Nanobody design against a DUF2764 domain-containing protein

Target, a DUF2764 domain-containing protein: MDKYYFLVAELPTLFFDREPEVTIEYFLSETEKWMSSRDFQILSQVDINNYLTKPQNPRVLRDFQQFESALRTDLARFREAQKQKTDYKPASIPQSLIKEGNPLEIEIKLLELRWKLLDEMQREHHFDLAYLILYYLKLQILQRYMSFSKEKGMEKFQKLYEVIYESGDRKDNGN

Starting binder, a 113-residue nanobody (VHH): DVQLQASGGGSVQAGGSLRLSCVASQNDAVIQMDGWYRQVPGSQRERVALITPANIHYAGSVEGRFTISRDNAKNSIYLQMNNLKPEDSAVYYCRALGDNPYWGQGTQVTVSS

In silico complex, binder last:
């Protein structure tokens, strides 16, 4: 049932590689204002790091937690195999995501993997509690990303700046 | 029926500290204490601090001076209030969420110049 049409309509679209236009503080304040006490309690309990507790509801949160649990199991087994100098092929993720890069780069790739799953799940929800839960999980991903990426945010700006100046005559792609 | 007991209020001089405590009468899996609010007579209740599993948030007027914390084993939340100012004088309420919001009785904080 689509209970939260006005609330959802006022929320900006989120993008993985950009600082969100809304803070978690603003999001929680607005959701508290418009949601029932029970639904806000459910939303406020959502924590991206909680993958061991089975929530009573809703299905989208349980599905995400199952994904997260499988992901962490694969990472633990991959890490153990590296220690034992044996081969382990991850069941839930491409090995290329965790094989190359420093630990920060790998963590960012894993955040993007979670983002893509949440984004896919969110397309099947519109103006309901599930949409808001997925939105909050995305905000928590961005909060984590921004905490890693203050220096990397400046690097992305510098890269964008360089692309703009180096592509001053950008007729090479036909557009 | 959930009962919330807030305590720790009192009178202090400006610059002083107080620690508020709120305890729920019984464990209930559908009830979550999530914050502290305050109210001055004639005004609406305002949020002072909110604690969720993922995040903690403070009103701008208290950030850096107040700290909310939670002890799940004791069914309690706390508010450590440092560097108190006269404008912090109010009745402080803890809140729990469920089918309806639940409020404590409140505890008076009075800060003199």
């Amino acid at each position: 049932m689509d209970k939260y049409y006005f609330l959802v309509a006022e929320l900006p679209t989120l993008f993985f590689d950009r600082e969100p236009e809304v803070t978690i503080e603003y999001f929680l304040s607005e959701t508290e204002k418009w949601m029932s006490s029970r639904d806000f309690q459910i939303l406020s309990q959502v924590d991206i790091n909680n993958y061991l507790t089975k929530p009573q509801n809703p299905r989208v949160l349980r599905d995400f937690q199952q994904f997260e649990s499988a992901l962490r199991t694969d990472l633990a087994r991959f890490r153990e195999a590296q220690k034992q100098k044996t081969d382990y092929k991850p069941a839930s993720i491409p090995q290329s995501l965790i094989k190359e890069g420093n630990p920060l780069e790998i963590e960012i790739k894993l955040l993007e993997l979670r983002w893509k799953l949440l984004d896919e799940m969110q397309r099947e929800h519109h103006f309901d509690l599930a949409y808001l839960i997925l939105y909050y999980l995305k905000l928590q991903i961005l909060q984590r990303y921004m905490s890693f990426s203050k220096e990397k945010g400046m690097e992305k700006f510098q890269k964008l700046y360089e692309v703009i100046y180096e592509s001053g005559d950008r007729k090479d792609n036909g557009n | 029926d959930v009962q919330l007991q807030a305590s720790g209020g009192g009178s202090v001089q400006a610059g002083g500290s107080l620690r508020l405590s709120c305890v729920a009468s019984q464990n209930d899996a559908v009830i979550q204490m999530d914050g502290w609010y305050r109210q001055v007579p004639g005004s609406q209740r305002e949020r002072v601090a909110l604690i969720t599993p993922a995040n903690i948030h403070y009103a701008g007027s208290v950030e850096g001076r107040f700290t909310i914390s939670r002890d799940n084993a004791k069914n309690s939340i706390y508010l450590q209030m440092n560097n108190l100012k006269p404008e912090d004088s109010a009745v402080y309420y803890c809140r729990a969420l469920g089918d309806n919001p639940y409020w404590g009785q409140g505890t008076q904080v009075t800060v003199s110049s």

The site was a mostly helical surface where the target's hydrophobic Ile24, Leu28 and Phe40 lay among polar and charged residues. The binder's CDR2 reached target Ile24, Glu25, Leu28, Ser44, Gln45, Asp47 and Tyr136. CDR3 lay along target Ser37 to Gln41, and CDR1 met target Gln41 and Gln45. Binder Tyr37, Arg47 and Arg95 converged on target Glu32.

Numbering is sequential along each chain, with no antibody scheme. All structures and outcomes were model predictions, so experiments might show something different. Each step made one mutation in the best design so far, called the reference.

Applied to the starting binder in step 1, p.Asn100Lys was predicted to be neutral for binding. This CDR3 position only grazed target Ser37, whether as asparagine or as the longer, positively charged lysine. The main-chain hydrogen bond between binder Gly98 and target Arg38 dropped out at no evident net cost. The reference was unchanged.

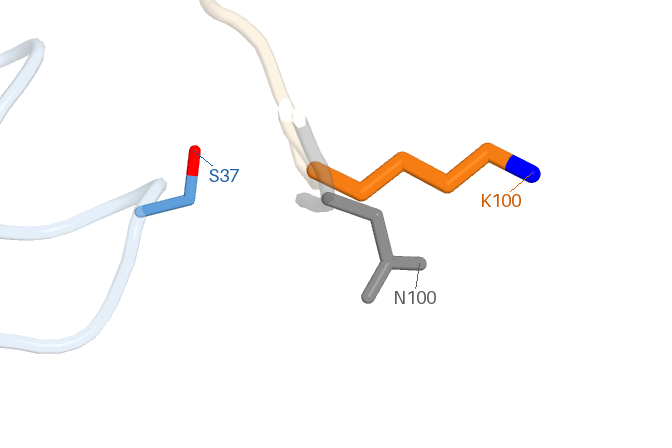
The p.Asn100Lys mutation beside target Ser37, with the old side chain in gray, the new one in orange and the target in blue. Here and below, any dashes link polar atoms that lie close in one sampled model; the discussion ignores those that don't recur across predictions.

As for p.Asp34Ser in step 2, the binder ended up with worse predicted binding. Asp34 in CDR1 had only brushed target Phe40, yet the serine variant could not be placed reliably on the target. The contacts did not explain this, though the aspartate may have supported the binder's own structure. Asp34 stayed.

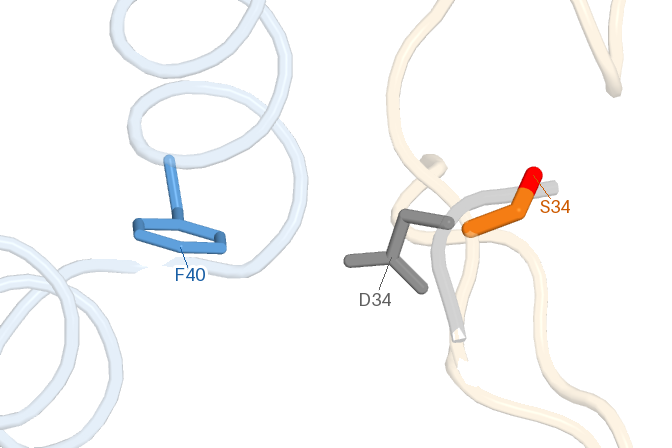
The p.Asp34Ser variant laid onto the reference pose, near target Phe40.

In step 3, p.Gly98Tyr appeared to impair modelled binding. The backbone of Gly98 in CDR3 had hydrogen-bonded to target Ser37 and to the backbone of target Arg38. With tyrosine, no convincing arrangement of the complex emerged. So close an approach of the main chain probably left little room for an aromatic ring, and the mutation was dropped.

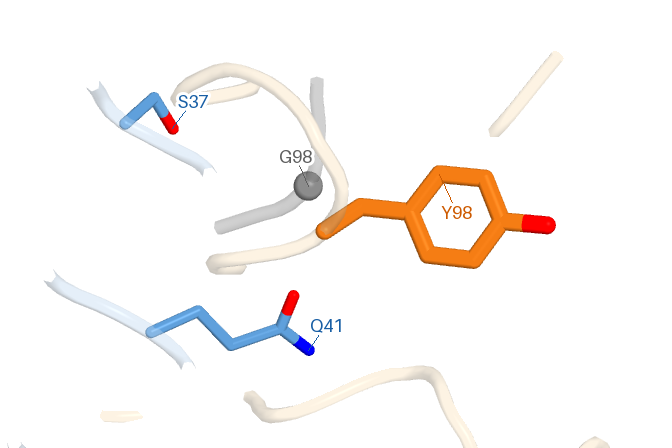
The p.Gly98Tyr variant laid onto the reference pose, with target Ser37 and Gln41.

Applied to the reference in step 4, p.Ala54Leu disfavored binding in the prediction. The methyl group of Ala54 in CDR2 had rested against Asp47 in a target loop, whereas the leucine variant's placement was uncertain. A larger hydrophobic group may have crowded that carboxylate or shielded it from water. Alanine was retained.

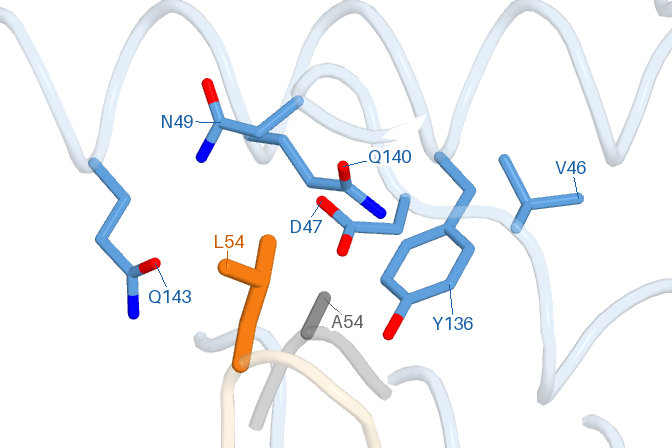
The p.Ala54Leu mutation among target Val46, Asp47, Asn49, Tyr136, Gln140 and Gln143.

The expectation from modelling step 5 was that p.Gly98Ala weakened binding. Where glycine had held CDR3 against target Ser37 and Arg38, even an added methyl group left no dependable binding mode. This suggested either a very tight fit or a backbone conformation that only glycine adopts easily. Gly98 remained.

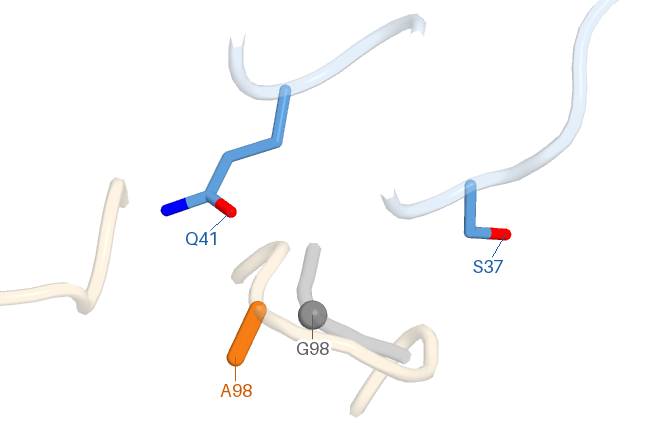
The p.Gly98Ala mutation with target Ser37 and Gln41.

Introduced into the reference in step 6, p.Asn55His produced a predicted gain in binding. Asn55 in CDR2 had lain against target Ile24 and hydrogen-bonded to target Tyr136. Histidine gave up that bond in this model but touched target Leu28 as well as Ile24, so its ring plausibly covered the hydrophobic patch better than the small amide had. Binder Arg47, in the framework, also gained a salt bridge to target Glu25. This variant became the reference.

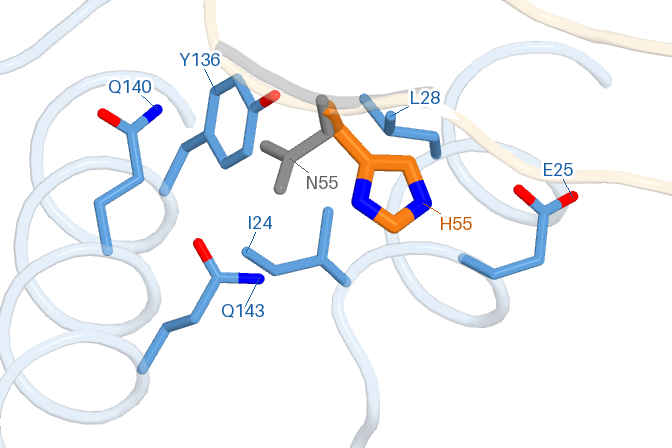
The p.Asn55His mutation among target Ile24, Glu25, Leu28, Tyr136, Gln140 and Gln143.

Applied to this binder in step 7, p.Pro53Ala was predicted to be highly beneficial for binding. Pro53 in CDR2 had sat against target Gln45 and Asp47. Alanine kept the Gln45 contact and formed a backbone-to-backbone hydrogen bond with target Ser44. Proline lacks an amide hydrogen and restricts the main chain, so replacing it may have supplied a donor or let the loop settle closer.

Binder Arg47 meanwhile traded its salt bridge to target Glu25 for a hydrogen bond to target Ser29 and close contact with Ser29 and Glu32. The mutation was carried forward alongside His55.

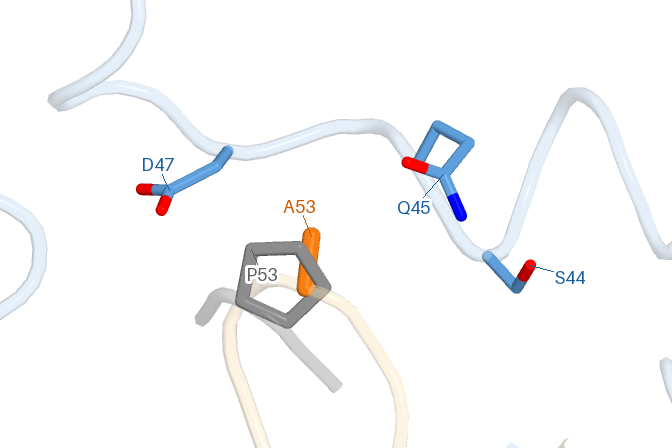
The p.Pro53Ala mutation with target Ser44, Gln45 and Asp47.

As for p.Gly98Arg in step 8, the binder came out binding worse in the model. Arginine only skimmed target Arg38 and Gln41, and the backbone hydrogen bonds to target Ser37 and Arg38 were gone. A new contact between binder Leu50 and target Phe40 did not compensate. Since small, aromatic and charged replacements had all fared worse, the likely problem was having any side chain here. Glycine was kept.

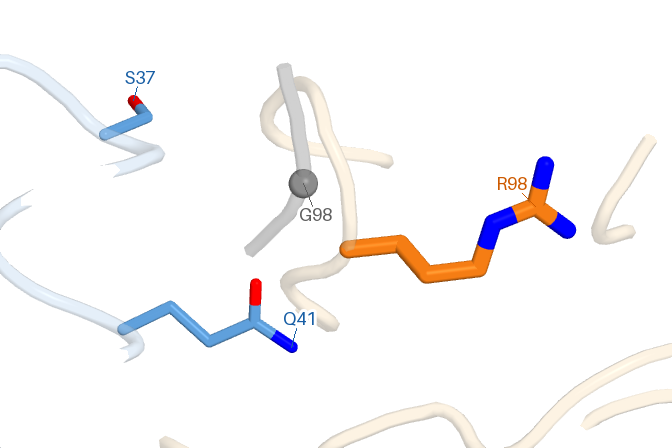
The p.Gly98Arg mutation beside target Ser37 and Gln41.

In step 9, p.His55Gly appeared to have no real effect on predicted binding. In the current reference, His55 touched target Ile24, Leu28, Tyr136 and Gln140 and hydrogen-bonded to Tyr136 and Gln143. Glycine made no lasting contact. Elsewhere, binder Tyr37 gained packing with target Glu32, binder His57 reached target Leu28, and the backbone of binder Asn100 bonded to target Ser37. Binder Arg47 lost its hold on target Ser29 and its packing against Glu32. These shifts may have cancelled out, which suggested that histidine's many contacts were not indispensable. The reference kept His55.

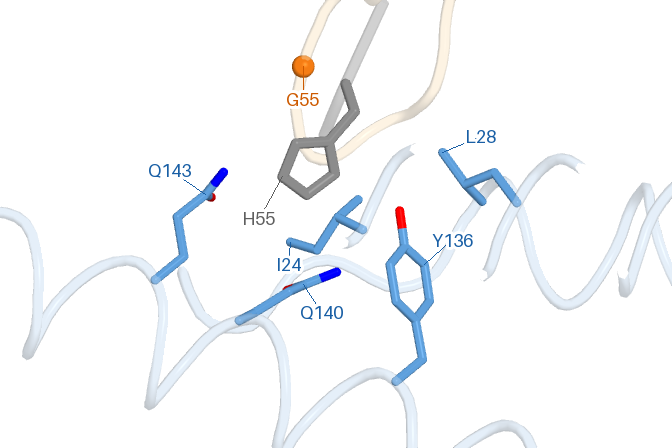
The p.His55Gly mutation among target Ile24, Leu28, Tyr136, Gln140 and Gln143.

Applied to the reference in step 10, p.Leu97Ala strongly disfavored computed binding. Leu97 in CDR3 had nestled against target Phe40 and Gln41, and the alanine variant found no well-defined position on the target. A methyl group was probably too short to replace leucine's hydrophobic contact with the aromatic ring. The mutation was discarded.

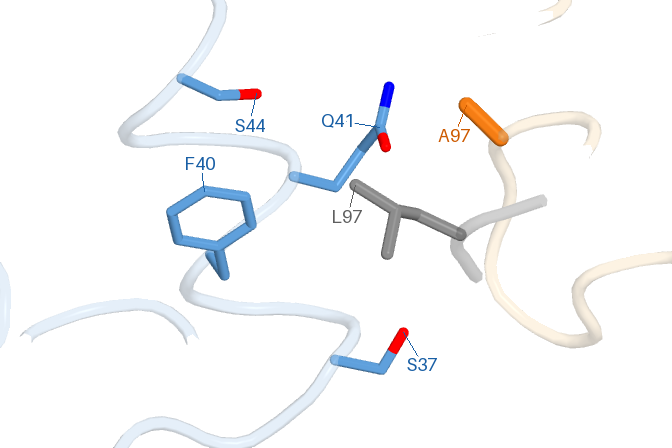
The p.Leu97Ala mutation with target Ser37, Phe40, Gln41 and Ser44.

The prediction for step 11 was that p.His57Ile greatly strengthened binding. His57 in CDR2 had leaned on target Glu25, while isoleucine reached both Glu25 and Leu28. A branched aliphatic side chain presumably suited the leucine, and the nonpolar stem of the glutamate, better than a polar ring did. Binder Leu50 also met target Phe40 and the backbone of binder Asn100 hydrogen-bonded to target Ser37, although binder Arg47 lost its packing against target Glu32. Ile57 joined Ala53 and His55 in the reference.

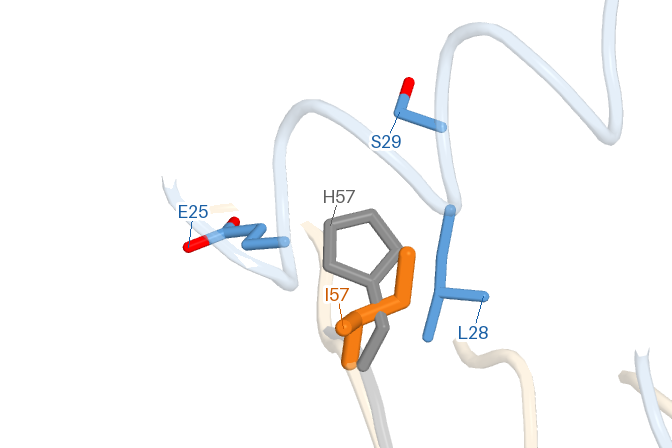
The p.His57Ile mutation with target Glu25, Leu28 and Ser29.

Introduced into the reference in step 12, p.Asn100Gln produced no net change in modelled binding. Both residues hydrogen-bonded to target Ser37 through the backbone, which fitted the indifference to side chain seen earlier with lysine. Neighboring binder Asp99 lost the salt bridge it had been making with target Arg38, without apparent penalty. Asn100 was left in place.

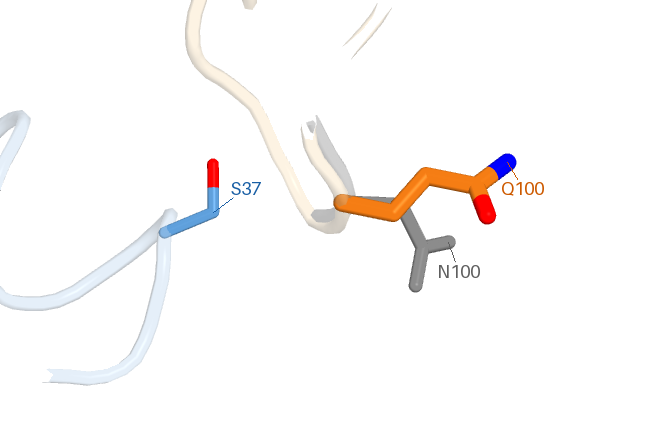
The p.Asn100Gln mutation beside target Ser37.

Applied to this binder in step 13, p.Thr52Ile was predicted to be severely detrimental to binding. Thr52 in CDR2 had fitted against target Leu28 and Ser44, and isoleucine gave no trustworthy complex. Replacing the hydroxyl with an ethyl group may have overfilled a snug space or removed a polar group that helped shape the loop. Threonine stayed.

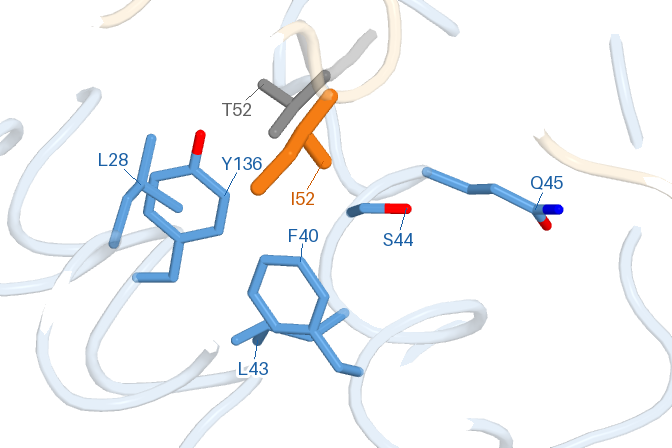
The p.Thr52Ile variant laid onto the reference pose, among target Leu28, Phe40, Leu43, Ser44, Gln45 and Tyr136.

As for p.Leu97Pro in step 14, the binder ended up with far worse predicted binding. Proline still touched target Gln41 but no longer reached Phe40. Binder Gly98 lost its hydrogen bond to target Ser37, and binder Gln32 and Arg95 lost packing with target Gln41 and Glu32, respectively. Binder Asp99 gained some contact with target Arg38. The spread of losses suggested that proline distorted CDR3 as well as removing a hydrophobic contact. It was not adopted.

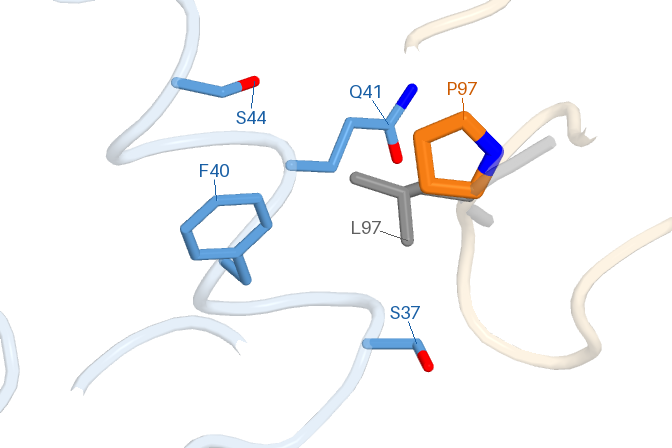
The p.Leu97Pro mutation with target Ser37, Phe40, Gln41 and Ser44.

In step 15, p.Leu97Ile appeared to make no difference to computed binding. Isoleucine lay against target Phe40 and Gln41 just as leucine had. Taken with alanine and proline, this implied that the position needed enough aliphatic bulk to reach Phe40, with the exact branching mattering little. The reference kept leucine.

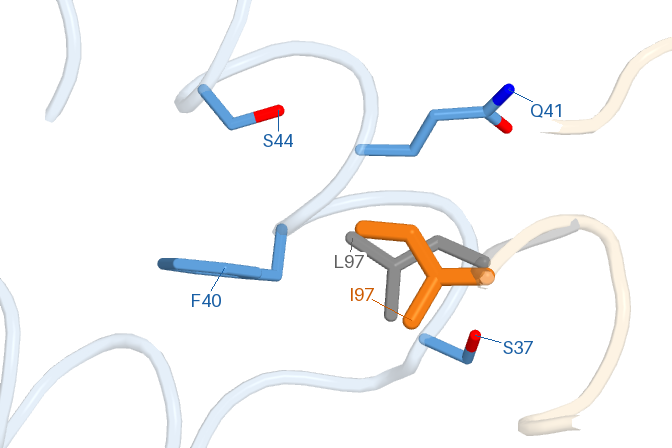
The p.Leu97Ile mutation with target Ser37, Phe40, Gln41 and Ser44.

Applied to the reference in step 16, p.Asp99Val was binding-neutral in the prediction. Asp99 in CDR3 had formed a salt bridge with target Arg38, whereas valine made only glancing contact with target Ser37 and Arg38. As in step 12, the bridge seemed to add little, as is common for ion pairs exposed to water. The mutation was not carried forward.

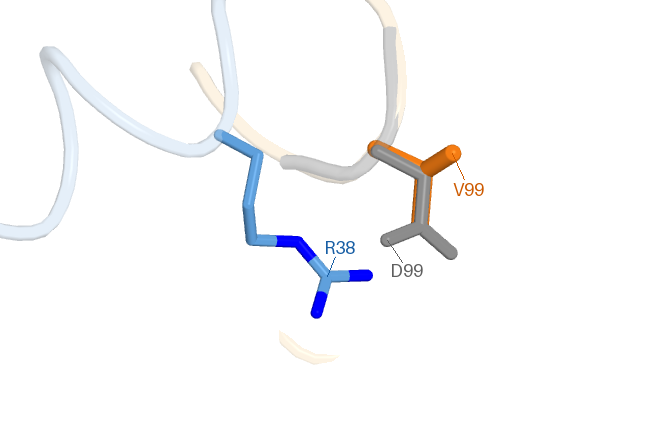
The p.Asp99Val mutation beside target Arg38.

The best design overall was the one from step 11, combining p.Pro53Ala, p.Asn55His and p.His57Ile, all in CDR2. It was predicted to bind far better than the starting nanobody, and its interface was modelled with confidence.

Final binder: DVQLQASGGGSVQAGGSLRLSCVASQNDAVIQMDGWYRQVPGSQRERVALITAAHIIYAGSVEGRFTISRDNAKNSIYLQMNNLKPEDSAVYYCRALGDNPYWGQGTQVTVSS

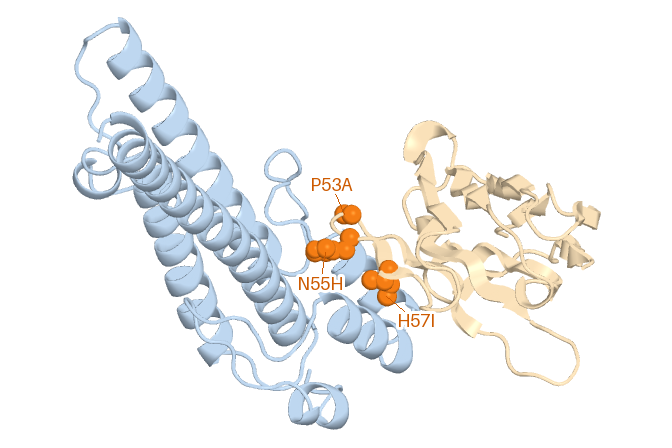
The whole final complex, with the target in pale blue, the binder in pale orange and the mutated side chains Ala53, His55 and Ile57 as orange spheres.

Against this target, the predictions favored a closely fitting CDR2. The largest gains came from alanine at binder position 53, whose backbone bonded to target Ser44, and isoleucine at 57, against target Glu25 and Leu28. Histidine at 55, near target Ile24 and Tyr136, improved on asparagine, though glycine later did about as well. In CDR3, they favored leucine or isoleucine at 97 against target Phe40, and glycine at 98 for backbone bonds to target Ser37 and Arg38. Binder positions 99 and 100 tolerated the changes tried. Binder Tyr37, Arg47 and Arg95 still gave target Glu32 polar and positively charged partners in the final design, but their contribution was never tested.

The predictions disfavored larger hydrophobic groups in place of binder Thr52 or Ala54, serine in place of Asp34, alanine or proline at 97, and every side chain tried at 98. Overall, they favored aliphatic side chains at binder positions 57 and 97, and small residues where the binder's backbone ran close to the target.